# Substitutions in a nanobody against a Paenibacillus acyl carrier protein

The starting design was a 123-residue nanobody (VHH) modelled on an acyl carrier protein from Paenibacillus. Every structure and binding outcome here comes from computation, not experiment.

Target: MEHSEAAVLIRGFIGKHLVVFDDDATFTDEDHIFQMGFVNSLFAMEMVGFVEREFGITVEGDDLDIANFSSVRNILRFVEQKRTVM

Starting nanobody: QVQLVESGGGLVQAGGSLRLSCTASGRTDSIDIMAWFRQAPGKERDRVSAIEWSDGTTWYHDSVKGRFTISRDNAKNTVYLQMNSLKPEDTAVYYCAAYAIDPDRPTKFGIYWGQGTQVTVSS

Folding the sequences together gives this model.
Amino acid sequence: MEHSEAAVLIRGFIGKHLVVFDDDATFTDEDHIFQMGFVNSLFAMEMVGFVEREFGITVEGDDLDIANFSSVRNILRFVEQKRTVM
Amino acid sequence: QVQLVESGGGLVQAGGSLRLSCTASGRTDSIDIMAWFRQAPGKERDRVSAIEWSDGTTWYHDSVKGRFTISRDNAKNTVYLQMNSLKPEDTAVYYCAAYAIDPDRPTKFGIYWGQGTQVTVSS
Repeated sequence: MEHSEAAVLIRGFIGKHLVVFDDDATFTDEDHIFQMGFVNSLFAMEMVGFVEREFGITVEGDDLDIANFSSVRNILRFVEQKRTVM
Repeated sequence: QVQLVESGGGLVQAGGSLRLSCTASGRTDSIDIMAWFRQAPGKERDRVSAIEWSDGTTWYHDSVKGRFTISRDNAKNTVYLQMNSLKPEDTAVYYCAAYAIDPDRPTKFGIYWGQGTQVTVSS
């Protein structure tokens, strides 16, 4: 699994959808981007679509849990799990 | 669990107006946000506008600010998109979307999409 490549793509997508307007809008891979207010529920709709397209996985109804999408690390973990179960 | 039906699309001349409607049915008490997206031919689906169900807070893509207005009718579970000063660049299939939170499982959510309604703006 190419974690560094996937992480770059995920960070880039999150960065394009930030809802904050100041210079302090930075995040680590461990930061909970929803709790920090950096993204909103509209972002969740776009993130699921992004993950499916970019990583060639299917997000099922049981997968729709904020724990899977709340940080770069959690998204990476989710993608890895779906790819190994395919 | 949530079904969305759009209406109001059509053909209109540049500078004209259209009003889109999207009515939700099913588990509508779980809806947190409703939104409009659009997809032009050969392009990815892009966000247009959104409204938070609880407090009415709105969001607009910069390309539509001042021209489009999102609103809702809580009693009818309906969201509207008033589109004024339409441009040929607004031509797209417009999709209604809903983000829902399961009140019994607060980390669980749902994402639902309508079938789409075509908007064509002629020059």

Residues are numbered sequentially along each chain, not by an antibody scheme. The nanobody lay along the target helix carrying S41, L42, M45 and E46. Its framework residue F37 packed against this helix, and R47 formed a salt bridge with target E46. CDR1 touched S41, CDR2 covered L42, and CDR3 reached across M45 to the stretch around L64. Each trial modified the template, meaning the best design up to that point.

## Trial 1: D32M + Y99F

Binder D32, in CDR1, grazed target S41, while Y99, in CDR3, packed against S41, A44 and M45. For the D32M + Y99F variant, binding probably deteriorated. No reliable pose emerged. Both substitutions removed polar groups near S41, but their effects could not be separated.

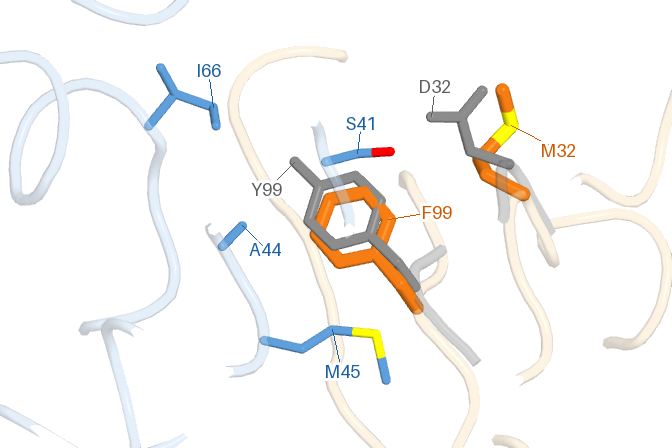
Y99F and D32M near target S41, A44, M45 and I66, with old side chains in gray, new ones in orange and target residues in blue. Throughout, dashed lines are the polar contacts of just the one model drawn; the description keeps to bonds found in a majority of the models.

## Trial 2: A98L + F109L

In CDR3, A98 brushed target M45. F109 packed against V48, L64, D65, I66 and F69 and made a backbone hydrogen bond with L64. The pair was predicted to be strongly detrimental to binding, and the model could not place the variant with confidence. Added bulk at 98 or loss of the ring at 109 could have been responsible.

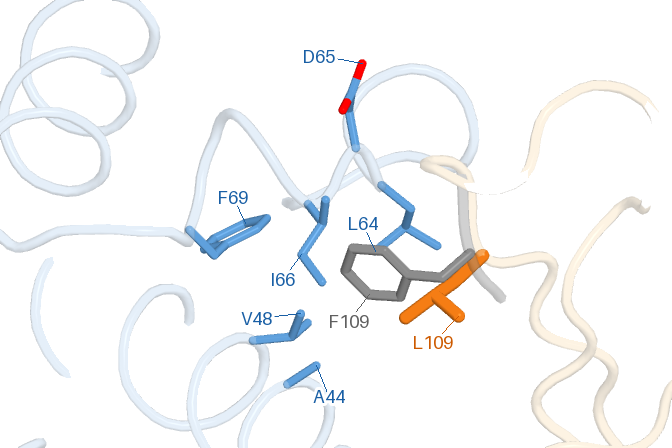
F109L beside target A44, V48, L64, D65, I66 and F69.

## Trial 3: F109I + G110A

These substitutions replaced the same ring and the neighbouring glycine, which lightly touched target L64. Predicted affinity fell sharply relative to the template, leaving no dependable pose. Branched isoleucine may have fitted the ring's space poorly, though G110A could also have contributed.

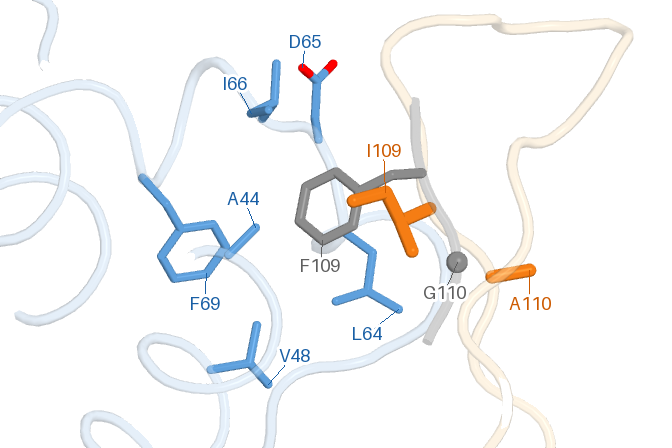
F109I and G110A near target V48, L64, I66 and F69.

## Trial 4: I111R

Binder I111, in CDR3, rested on target M45 and V48. The sequence containing I111R was predicted to bind far more loosely, and its placement was uncertain. A long, charged side chain was probably ill suited to this nonpolar patch.

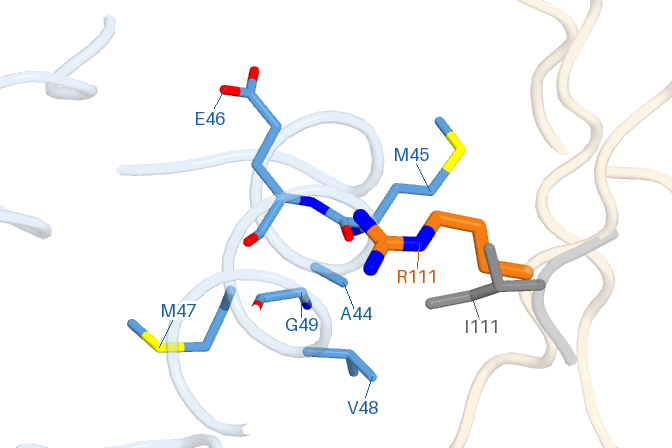
I111R laid onto the earlier design's pose, near target M45 and V48.

## Trial 5: I111L

Leucine took the place of the same isoleucine over M45 and V48. The variant's modelled grip was about the same as before, and the template was kept. L111 preserved both contacts, suggesting that nonpolar character mattered more here than branching.

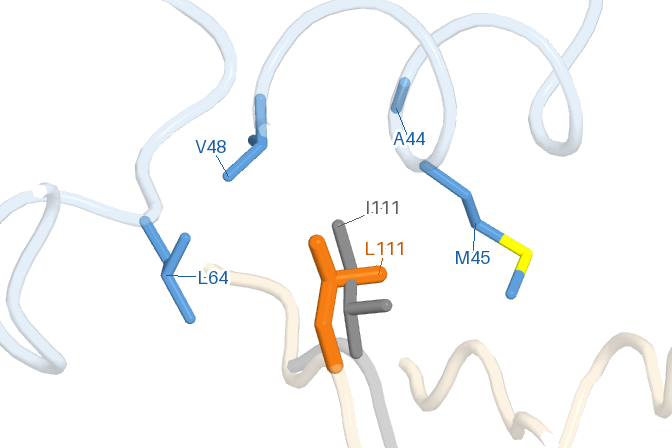
I111L beside target A44, M45, V48 and L64.

## Trial 6: T107K + F109V

Binder T107 hydrogen-bonded to target D65 and paired backbones with I66, close to the F109 ring. In the T107K + F109V variant, predicted recognition was much poorer, with no trustworthy pose. Lysine might have complemented acidic D65, but threonine's hydroxyl and much of the bulk at 109 disappeared together, obscuring the cause.

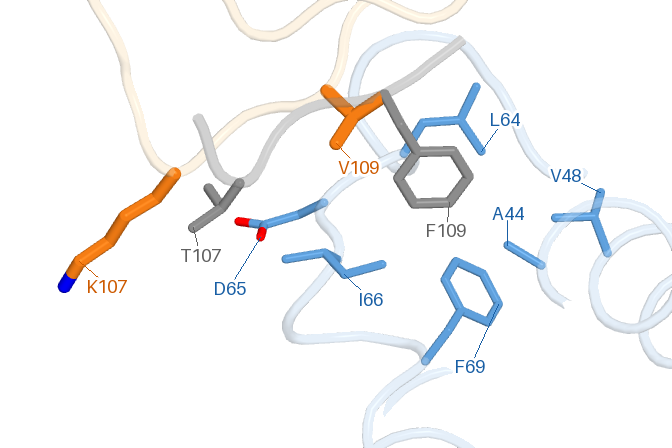
F109V and T107K near target L64, D65, I66 and F69.

## Trial 7: Y99L

Binder Y99 lay against target S41, A44 and M45. For the Y99L variant, binding probably improved, and it became the template. L99 retained only the M45 contact, and binder F109 lost contact with V48 and I66. Leucine may have fitted the helix more comfortably, but the contacts did not explain the gain.

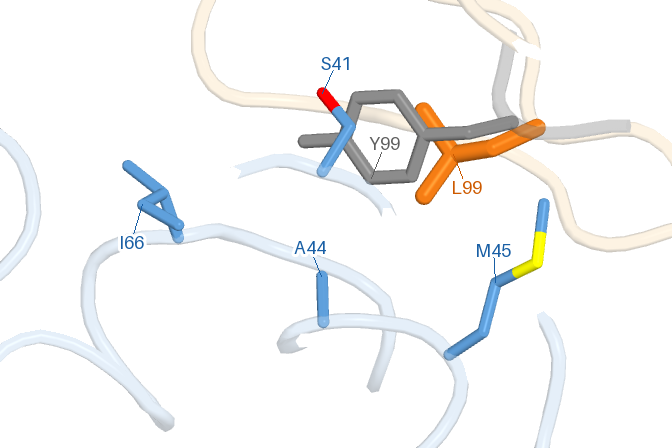
Y99L near target S41, A44, M45 and I66.

## Trial 8: A50V + L99Q

Binder A50, in CDR2, packed against target L42, and L99 against M45. As far as predicted binding went, A50V + L99Q was highly detrimental. The model settled on no convincing pose. Valine may have crowded L42, or glutamine's polar amide may have suited M45 poorly.

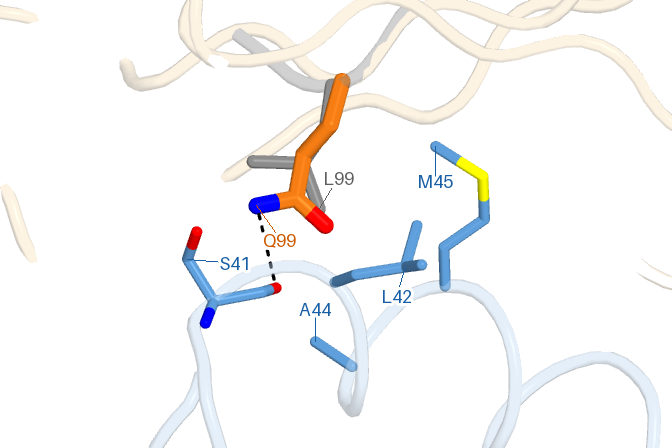
L99Q near target S41, L42, A44 and M45.

## Trial 9: E52F + W59V

In CDR2, E52 skimmed target N40, and W59 lay against L42. Computed affinity rose, and both substitutions were carried forward. F52 packed against N40, while the smaller V59 still reached L42. Elsewhere, binder F109 gained contacts with A44 and I66, and T107 lost its packing against I66. A ring may have covered N40 better than glutamate, although neither substitution was tried alone.

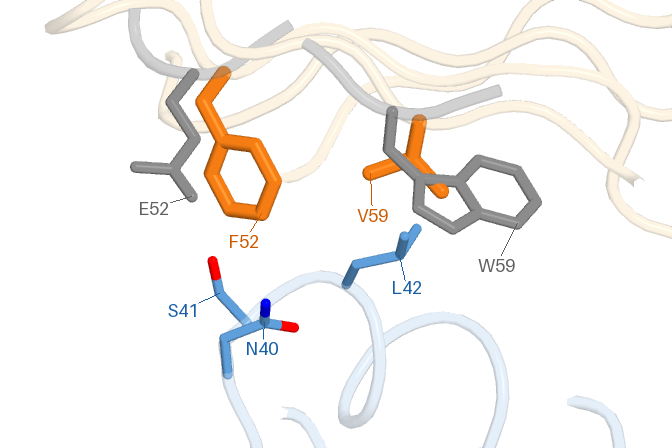
E52F and W59V near target N40, S41 and L42.

## Trial 10: F109Y

Binder F109 now sat among target A44, V48, L64, D65, I66 and F69. The sequence containing F109Y was expected to bind much more loosely and yielded no reliable pose. Only a hydroxyl had been added, suggesting that this largely nonpolar pocket lacked room or a partner for it.

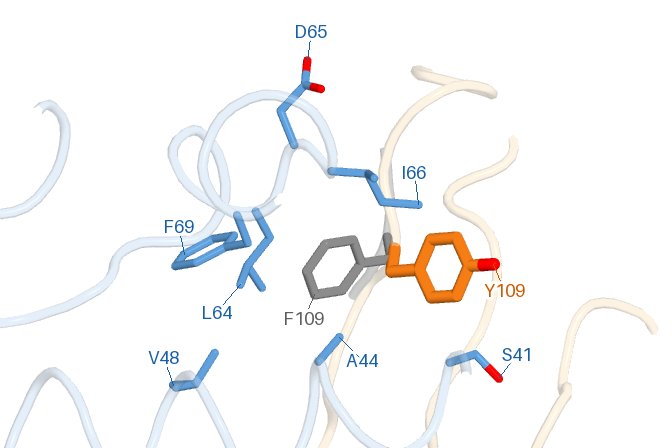
F109Y among target A44, V48, L64, I66 and F69.

## Trial 11: F109L

Leucine replaced the ring in that pocket, this time on its own. The variant's predicted grip was far looser than before. L109 kept the backbone bond to target L64 and most of the packing, but missed V48. Binder K108 and V59 also lost packing against D65 and L42, respectively, while a few other contacts formed. Leucine probably underfilled the pocket, consistent with the earlier variants carrying smaller residues here.

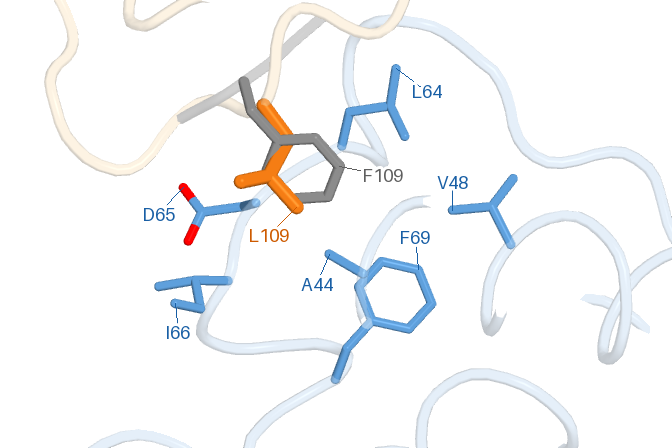
F109L among target A44, V48, L64, I66 and F69.

## Trial 12: I33V

Binder I33, in CDR1, packed against target S41 and L42. In the I33V variant, modelled recognition was essentially intact, and the template stayed. V33 touched only S41. Binder R47 took up packing against L42 as V59 lost it, and the R47 salt bridge with E46 disappeared. These contacts were apparently dispensable or offset by the rearrangement.

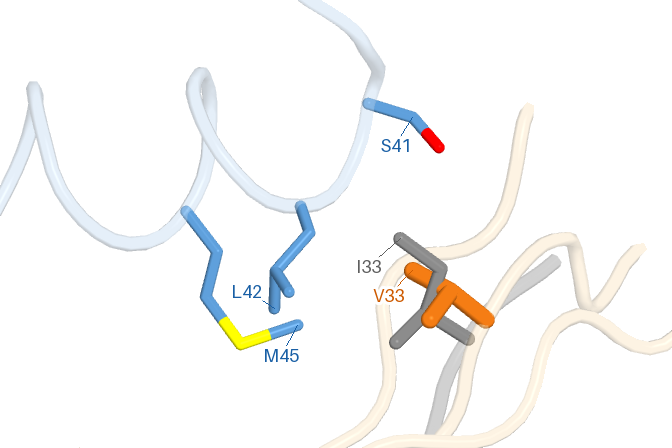
I33V near target S41, L42 and M45.

## Trial 13: T28I + G110Y

Binder T28, in CDR1, had no stable target contact, and G110 only grazed L64. For the T28I + G110Y variant, binding probably improved, making it the new template. Neither new side chain gained appreciable contact. Instead, binder K108 traded its contacts with D62 and D65 for hydrogen bonds to the backbone of G61 and L64, and I111 reached L64. Replacing the flexible glycine may have reshaped CDR3, but a contribution from T28I could not be excluded.

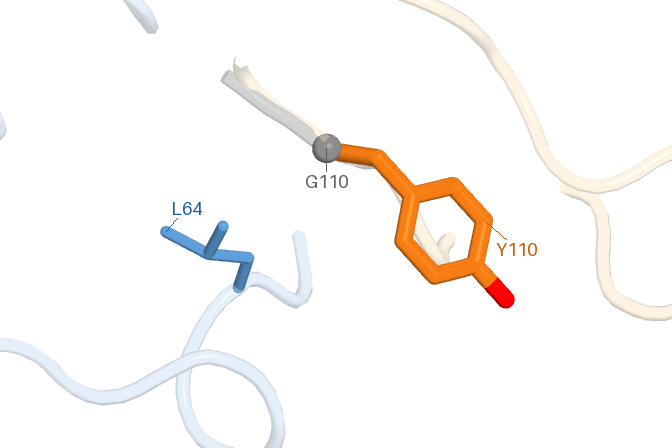
G110Y beside target L64.

## Trial 14: F52L

Binder F52 packed against N40, in a target loop. F52L was predicted to be severely detrimental to binding. L52 hardly reached N40, suggesting that the broad ring supplied coverage that leucine could not.

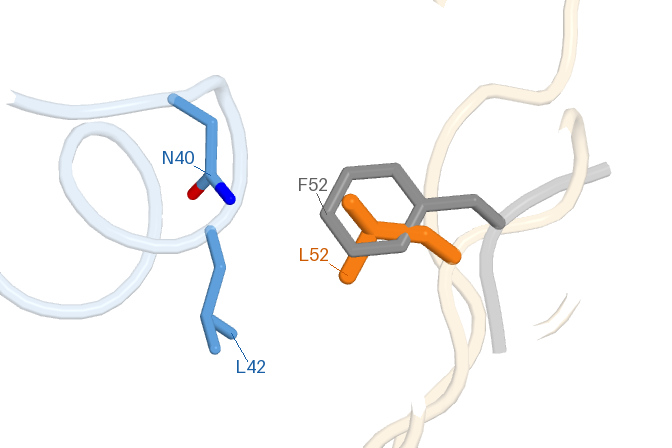
F52L near target N40 and L42.

## Trial 15: D32G

In this template, binder D32 hydrogen-bonded to target S41. For the D32G variant, predicted affinity fell steeply, and no confident placement was found. Glycine removed the bonding carboxylate and may have loosened CDR1. The earlier variant containing D32M had also lacked this group.

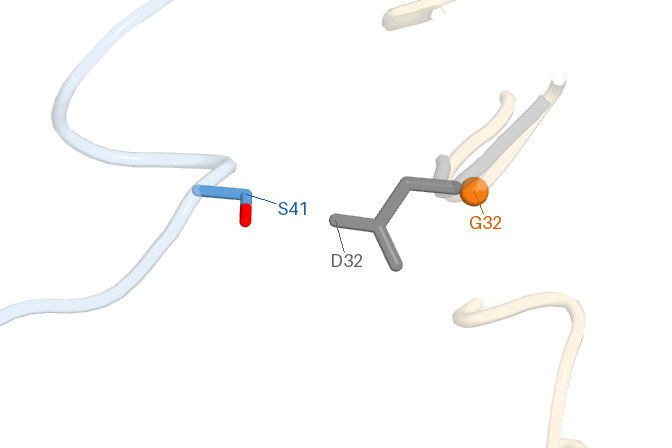
D32G laid onto the earlier design's pose, beside target S41.

## Trial 16: L99I

Binder L99 packed against target S41 and M45 in this template. The sequence containing L99I was predicted to bind far more loosely. I99 touched L42 and M45, and binder W113 gained M45, but V59 lost L42 and F109 lost V48. Branching next to the backbone may have shifted the fit, implying that shape mattered here as well as nonpolar character.

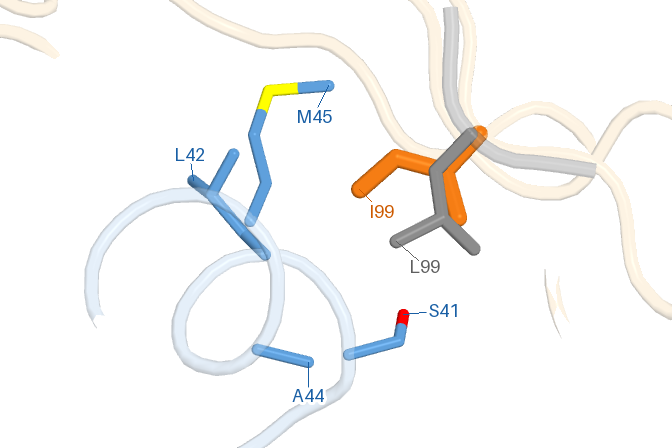
L99I near target S41, L42, A44 and M45.

## The final design

The best design came from trial 13 and carried T28I + E52F + W59V + Y99L + G110Y. Its predicted binding was far better than the starting design's, and its interface was modelled with confidence.

Final nanobody: QVQLVESGGGLVQAGGSLRLSCTASGRIDSIDIMAWFRQAPGKERDRVSAIFWSDGTTVYHDSVKGRFTISRDNAKNTVYLQMNSLKPEDTAVYYCAALAIDPDRPTKFYIYWGQGTQVTVSS

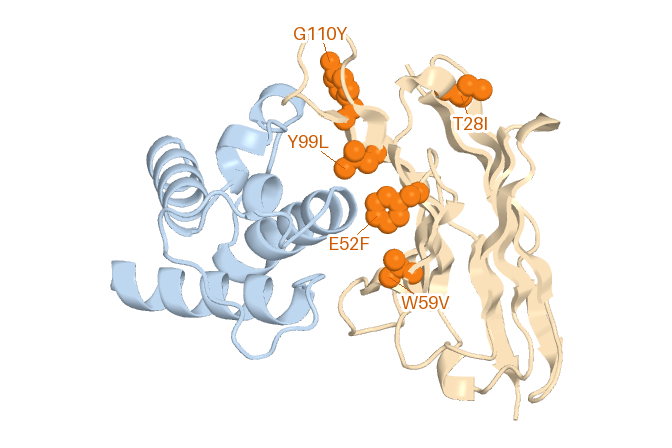
The final complex, with the target in pale blue, the binder in pale orange and side chains that differ from the start as orange spheres.

## What this target wants from a binder

The predictions favored nonpolar coverage of target L42, M45 and V48 and of the pocket beside L64, I66 and F69. On the binder, they favored phenylalanine at 109 for that pocket, leucine at 99 against M45, and isoleucine or leucine at 111. A ring suited position 52 over N40, and either isoleucine or valine served at 33. V59, I28 and Y110 were supported only as members of pairs.

Polar contacts bordered this core. Binder D32 bonded to target S41, while T107, K108 and F109 made hydrogen bonds along the stretch from G61 to I66. Binder E44, R47 and R105 formed salt bridges with target R53, E46 and D65, respectively, though none was tested directly.

The predictions argued against a smaller residue or an added hydroxyl at 109, arginine at 111, isoleucine at 99, leucine at 52 and loss of the aspartate at 32.